Side-chain swaps in a nanobody designed against a putative antirestriction protein

Target, a putative antirestriction protein from Enterobacterales: MNTQTPAAFHVDRYVKMRFLPMLFSHDYVRAEHNVFLYASRFLSGYDGCEWEFIVLKKGGGFMQPCAAEWHFVSPDNGADLALSAEAAGLVITALVLNHRSWMYDRHDEPELCEHYCQRFRQLLAYAETHCEAAAIFRALD

Starting nanobody, numbered sequentially along the chain: QVQLQESGGGLVQAGGSLRLSCAASGSRVFRYESTWYRQAPGKQREWVATMDIIGETEYASSVEGRFTLSRDNAKNTVYLQMNSLKPEDTAVYYCNLRSLFRQYWGQGTQVTVSS

A model of the two together, with the target as the first chain:
Amino acid sequence: MNTQTPAAFHVDRYVKMRFLPMLFSHDYVRAEHNVFLYASRFLSGYDGCEWEFIVLKKGGGFMQPCAAEWHFVSPDNGADLALSAEAAGLVITALVLNHRSWMYDRHDEPELCEHYCQRFRQLLAYAETHCEAAAIFRALD
Amino acid sequence: QVQLQESGGGLVQAGGSLRLSCAASGSRVFRYESTWYRQAPGKQREWVATMDIIGETEYASSVEGRFTLSRDNAKNTVYLQMNSLKPEDTAVYYCNLRSLFRQYWGQGTQVTVSS
């Protein structure tokens, strides 16, 4: 038996109903849809796929698109960024978590806002230690 | 450095229309969440309307149905179309562009709606 949990690990799709509320609170259906919309906007060639669910040892998690590599297309029409599936998932999930935190702040939903802020901070802390951190933070910039 | 130039404010009669513009330089507007805020004298700044980075819009209840956000990526400009204006809409309107780590504000443009 593995005696140590890695910093990030995949969870079975059967636990999806526990993962999504953990990440997105009770509004997870709309949040999951945001993930798909953001992927469609920013990942070249995305037209739907199965997503993997990744839990972070120190709290939170992210969704990861299934292909091995993705090209993140910058809105500024600069060079695209080649990202692994994990890095692409980190970027897309971070963008959605941040967007939703701002949305709930504007609507005076402080508990939901704080939930998303916490998940965003947890995700960025993991991203800072990632081997693709430079590309991840360039995409988020 | 991103810089924002607001324009289109002025004096208008109640029931009239104005279109505010927020022209950006130094970066592309579609890279950012675009928001209009307004502030009347002696009041706190109030959120008016937001277009997120995927282009979906959201409005404060006080303006929904009367104000419309749009974006012209070729002109690198965000617009706020304000119809059916009321005296209560009188304020300085501020454009804000926001990404995860950066935020930029315009100087504001005065909108005055007379009865």

All structures and binding outcomes described here were computed, not measured.

1. Ser27Asn/Glu58Asp/Arg98Glu/Leu100Gly was predicted to impair binding severely. The variant could not be placed reliably on the target. Originally, binder Ser27 grazed target Asp76, Glu58 bonded to target Arg106 and His107, Arg98 lay against target Trp102, and Leu100 met target Asn98, Phe120 and Leu140. Lost hydrophobic contact may have contributed, but no swap was isolated.

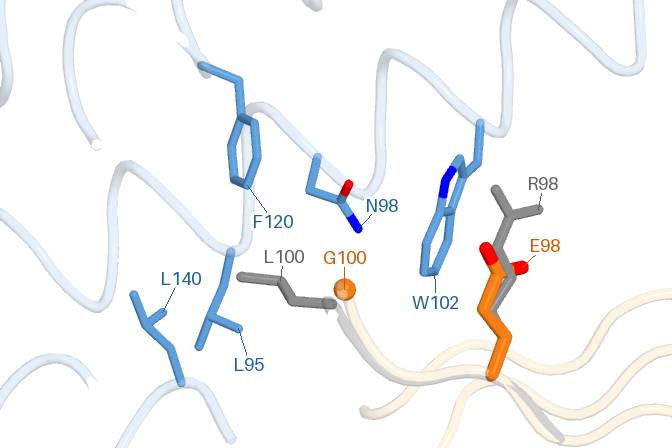
Leu100Gly and Arg98Glu laid onto the earlier pose near target Trp102, Phe120 and Leu140, with old side chains gray, new ones orange and target residues blue. Throughout, dashed lines are the polar contacts of just the one model drawn; the text counts only contacts that most of the models share.

2. Ser99Leu, in CDR3, came out far behind in the prediction. Serine had brushed target Trp102, whereas leucine brushed Leu95 and Asn98. Binder Phe101 gained contact with target Phe120, and binder Glu33 lost contact with Trp102. These small shifts did not explain so large a loss.

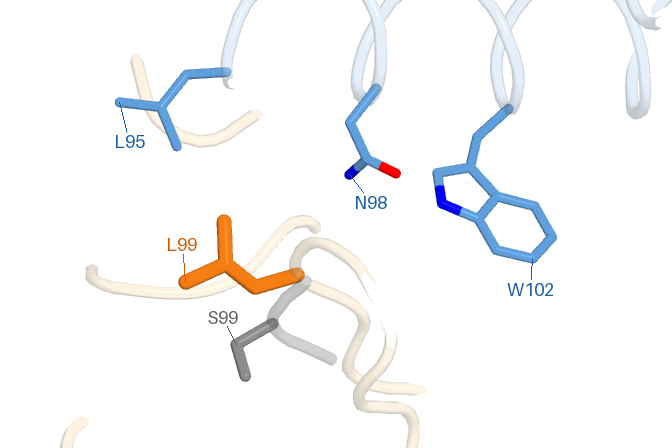
Ser99Leu near target Leu95, Asn98 and Trp102.

3. Ile53Ser, in CDR2, gave a large predicted loss. Isoleucine had rested against helical target residues Tyr38 and Phe42, with its backbone hydrogen-bonded to Arg41. The variant had no dependable pose, probably because a small polar side chain could not cover this aromatic patch.

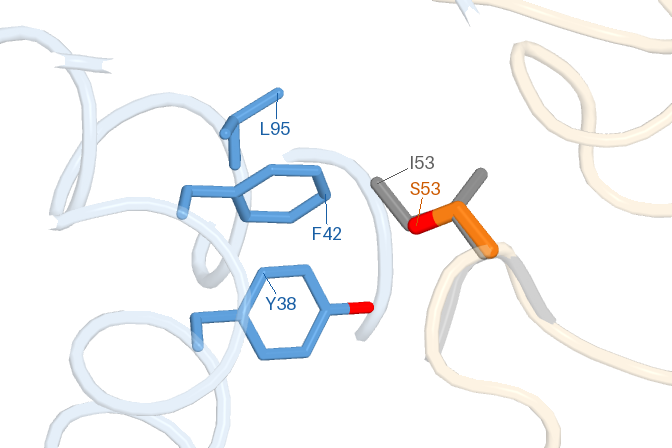
Ile53Ser near target Tyr38, Phe42 and Leu95.

4. Arg31Lys, in CDR1, was predicted to improve binding and became the current lead. Arginine had leaned on target loop residue Asp76 and hydrogen-bonded to the backbone of Asp141. Lysine instead formed a salt bridge with Asp76, which plausibly made better use of the same positive charge.

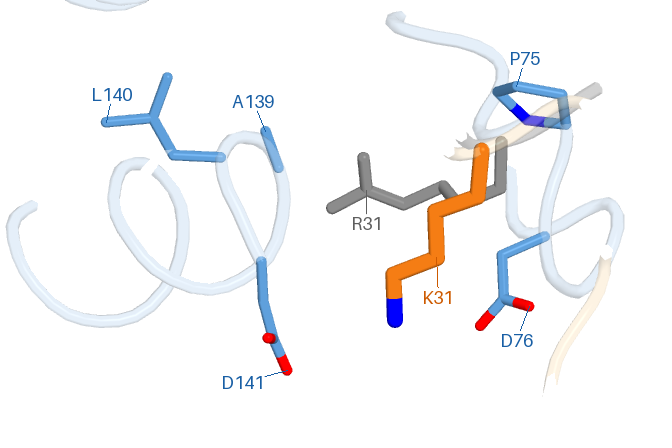
Arg31Lys near target Asp76 and Asp141.

5. Glu33Trp, in CDR1, fell far behind the current lead in the prediction. Glutamate had hydrogen-bonded to target His99 and formed a salt bridge with Arg106, both on one helix. Bulky, uncharged tryptophan could not keep that charge pair, a likely reason why no credible complex emerged.

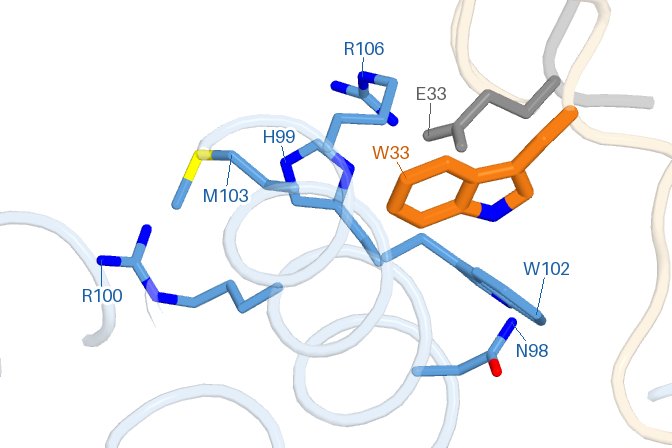
Glu33Trp near target His99, Trp102 and Arg106.

6. Phe30His/Thr50Ser/Ile53Phe/Arg98Asn brought a large predicted loss and left the binding pose uncertain. Binder Phe30 had covered target Pro75 and Asp76, Thr50 had hydrogen-bonded to target Arg106, Ile53 had met target Tyr38, Phe42 and Leu95, and Arg98 had adjoined target Trp102. With all three CDRs altered, the cause could not be assigned.

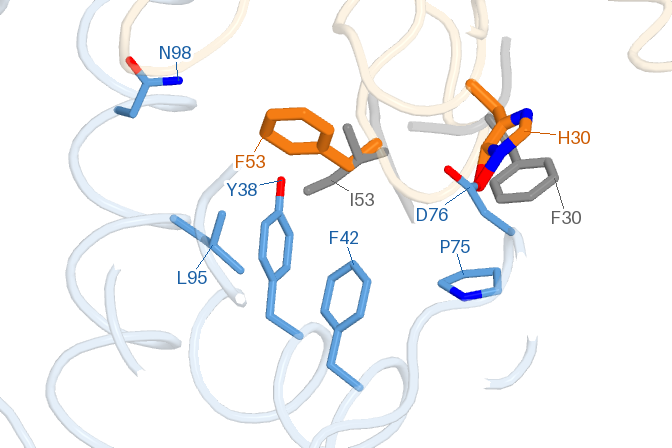
Ile53Phe and Phe30His near target Tyr38, Phe42, Pro75 and Asp76.

7. Leu100Phe, in CDR3, was predicted to impair binding. Phenylalanine kept leucine's contacts with target Leu95, Asn98, Phe120 and Leu140, and also reached Ala94 and Leu124. The wider contact brought no benefit, perhaps because the rigid ring fitted less comfortably between these helices.

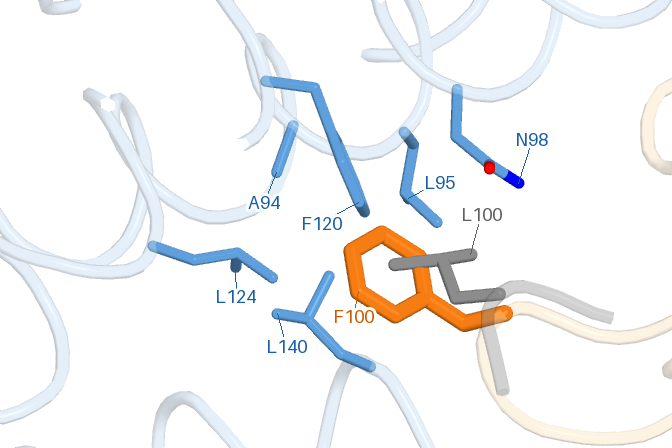
Leu100Phe among target Leu95, Phe120, Leu124 and Leu140.

8. Glu58Arg, in CDR2, produced a large predicted loss. Glutamate had made a salt bridge with target Arg106 and a hydrogen bond with His107. The variant could not be docked with confidence, consistent with repulsion between the new positive charge and Arg106.

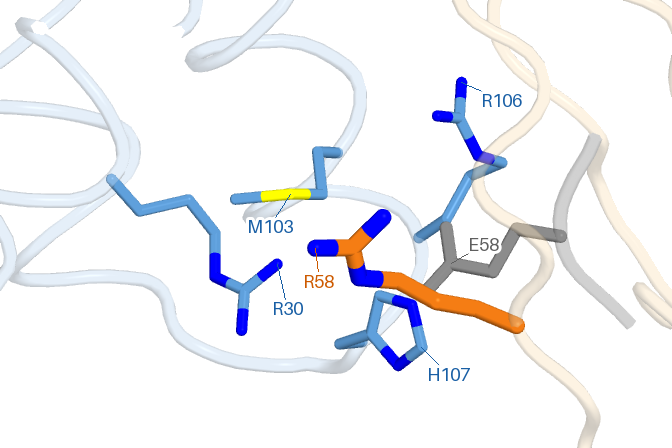
Glu58Arg near target Arg106 and His107.

9. Lys31Tyr came out far behind in the prediction. The salt bridge to target Asp76 disappeared, and tyrosine found no lasting partner. Binder Phe30 and Ile53 gained contacts with target Arg41, while binder Arg98 approached the like-charged target Arg106. Both the lost polar contact and this repulsion may have mattered.

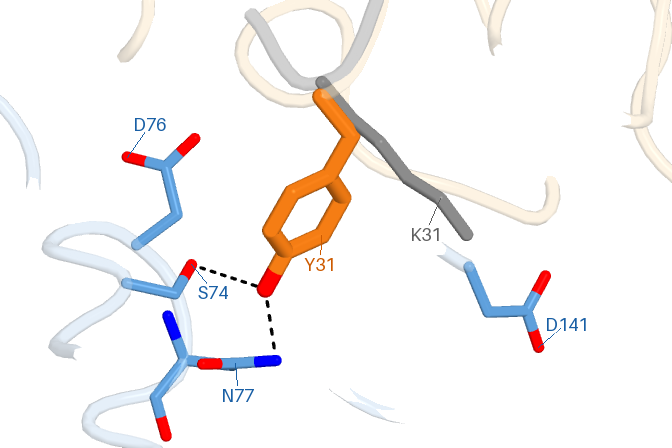
Lys31Tyr near target Asp76, Asn77 and Asp141.

10. Phe30Gly, in CDR1, gave a predicted gain and became the current lead. The ring had lain against target Pro75 and Asp76, whereas glycine only skimmed Asp76. Binder Lys31 gained contact with target Asn77, suggesting that a smaller, more flexible neighbor let it settle against the target loop.

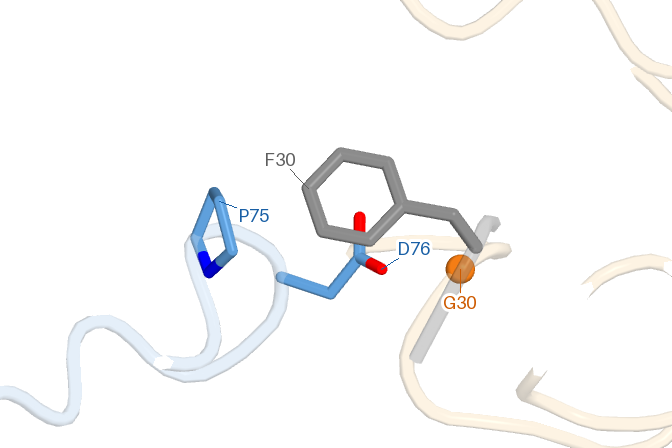
Phe30Gly beside target Pro75 and Asp76.

11. Gly30Tyr/Thr50Asp/Ser99Asp/Phe101Gly was predicted to impair binding greatly. Binder Tyr30 leaned on target Asp76, Asp50 added a salt bridge to target Arg106, and Asp99, like serine, made only glancing contacts. Gly101 gave up phenylalanine's contact with target Leu140, and binder Leu100 lost target Leu95. Reduced hydrophobic burial may have outweighed the new charge pair, although the swaps were not separated.

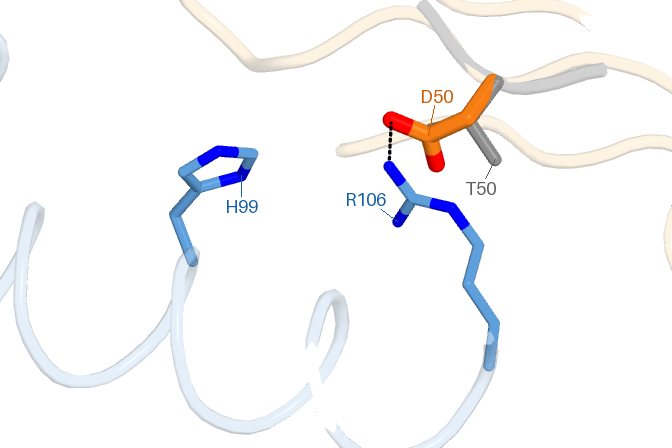
Thr50Asp near target His99 and Arg106.

12. Ile53Leu/Glu58Asp/Ser99Arg/Leu100Val came out ahead in the prediction, and the whole set entered the current lead. Binder Leu53 kept target Tyr38 and Phe42 and added a backbone hydrogen bond to Arg41. The shorter Asp58 held target His107 but lost the Arg106 salt bridge. Arg99, unlike serine, hydrogen-bonded to the backbone of target Ala139, Leu140 and Asp141. Val100 retained target Phe120 and Leu140 but gave up Leu95 and Asn98. Elsewhere, binder Glu33 reached target Trp102, Thr50 bonded to Arg106 and Phe101 met Leu124. The gain could not be credited to any one swap.

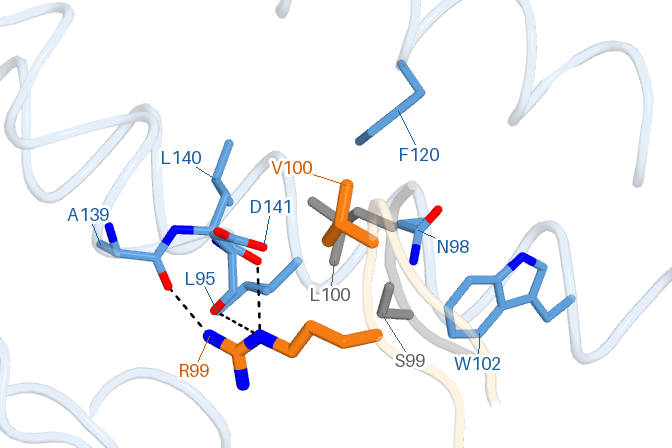
Leu100Val and Ser99Arg near target Phe120, Ala139, Leu140 and Asp141.

13. Lys31Asn left predicted binding about the same and was not kept. In the current lead, lysine only grazed target Asp141, so there was no longer a salt bridge to lose. Asparagine settled against target Asp76 and Asn77, while binder Phe101 lost contact with Asp141. A neutral polar residue apparently sufficed in this background.

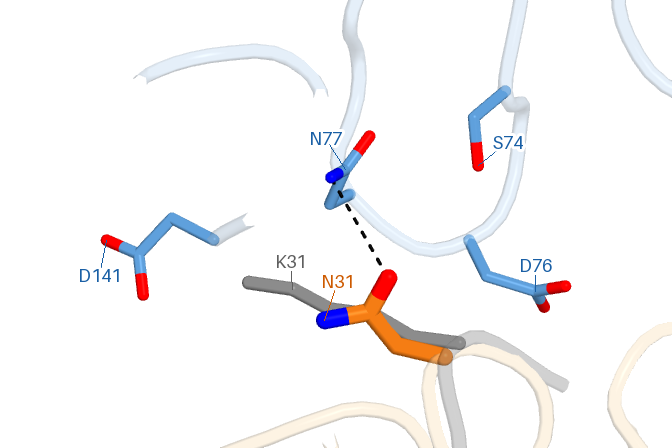
Lys31Asn near target Asp76, Asn77 and Asp141.

14. Arg99Ser made little difference to the prediction, and arginine stayed. Serine lost the hydrogen bonds to the backbone of target Ala139, Leu140 and Asp141 and merely brushed Asn98, while binder Glu33 lost target Trp102. Those contacts thus seemed dispensable, and Arg99 was unlikely to explain the gain in variant 12.

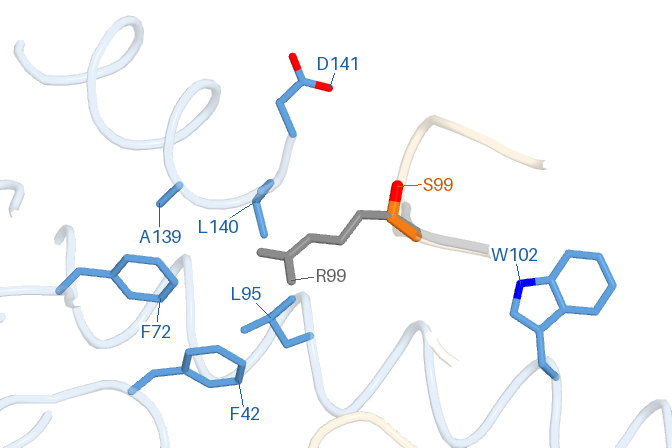
Arg99Ser near target Trp102, Ala139, Leu140 and Asp141.

15. Asp52Tyr/Ile54Thr/Asp58Asn/Val100Tyr gave a large predicted loss. Binder Tyr52 kept target His99 and bonded to Arg106, and Tyr100 added hydrogen bonds to target Asn98, Trp102 and Leu140. However, Thr54 kept target Tyr38 but lost Leu37 and Arg41, Asn58 let go of target His107, and binder Glu33 lost its bond to His99. The new bonds apparently did not compensate, though no individual swap could be blamed.

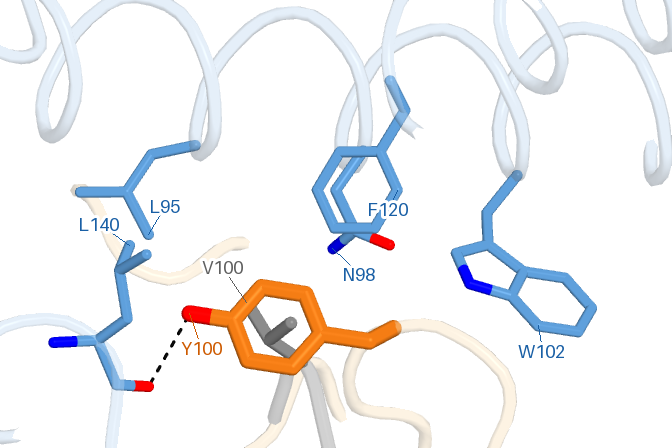
Val100Tyr near target Asn98, Trp102, Phe120 and Leu140.

16. Gly30Lys/Glu33Asp/Arg99Ala/Phe101Asn was predicted to impair binding sharply. Binder Lys30 rested on target Pro75, and Ala99 lost arginine's hydrogen bonds. The shorter Asp33 only skimmed target His99 and lost the Arg106 salt bridge, although binder Asp58 picked one up. Asn101 lost target Leu124 and Phe137 and hardly reached Leu140. Given variants 5 and 14, positions 33 and 101 were likelier causes than 99, but this remained unproven.

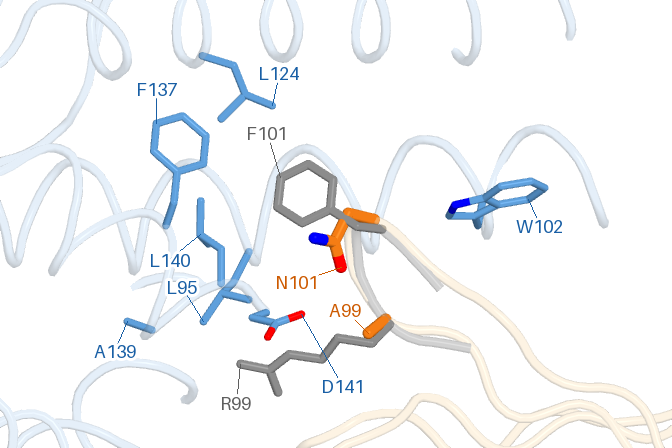
Arg99Ala and Phe101Asn near target Leu124, Phe137, Leu140 and Asp141.

17. Asp52Asn, in CDR2, came out about level in the prediction and was not adopted. Both side chains lay against target His99, suggesting that this contact did not need a negative charge.

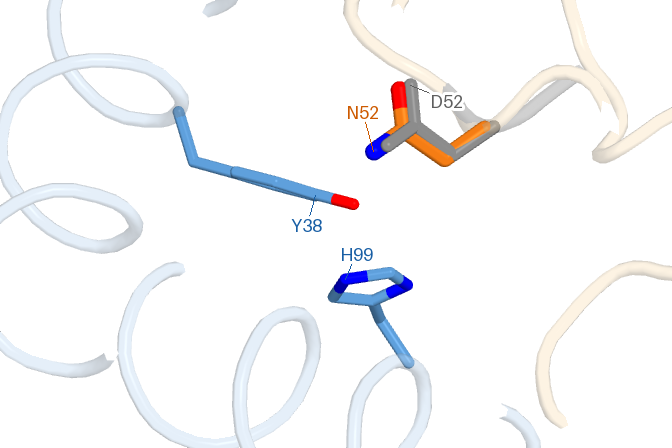
Asp52Asn near target Tyr38 and His99.

The best design was variant 12, which carried Phe30Gly/Arg31Lys/Ile53Leu/Glu58Asp/Ser99Arg/Leu100Val. It came out far ahead of the starting nanobody in the prediction, with a confidently modelled interface.

Final nanobody: QVQLQESGGGLVQAGGSLRLSCAASGSRVGKYESTWYRQAPGKQREWVATMDLIGETDYASSVEGRFTLSRDNAKNTVYLQMNSLKPEDTAVYYCNLRRVFRQYWGQGTQVTVSS

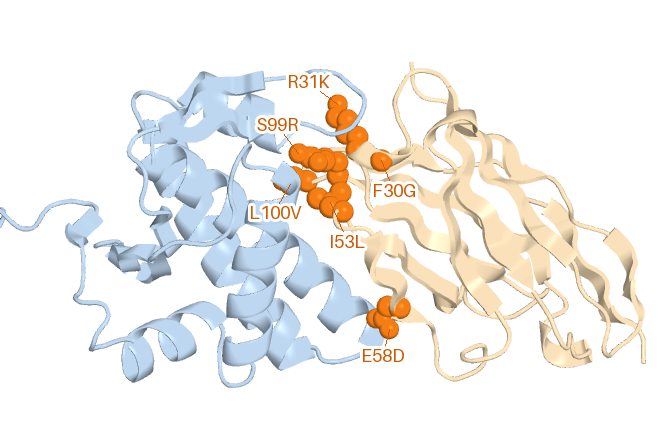
The final complex, with the target pale blue, the binder pale orange and side chains that differ from the start as orange spheres.

Overall, the predictions favored hydrophobic cover on two patches of the target. One, around Leu37, Tyr38 and Phe42, suited leucine or isoleucine at binder position 53 alongside Ile54. The other, formed by Phe120, Leu124, Phe137 and Leu140, suited valine or leucine at binder position 100 alongside Phe101. At target His99, Arg106 and His107, the predictions favored binder Glu33 and an acidic residue at 58, with Thr50 and framework Trp47 also against Arg106. Binder Arg98 on target Trp102 and binder Arg102 paired with target Asp141 persisted, but neither was tested alone.

Near target Asp76, the predictions preferred glycine to phenylalanine at binder position 30, and lysine or asparagine at 31. Position 52 accepted aspartate or asparagine, and 99 accepted serine or arginine. They disfavored tyrosine at 31, tryptophan at 33, serine at 53, arginine at 58, leucine at 99 and phenylalanine at 100. Additional contacts alone did not ensure better predicted binding.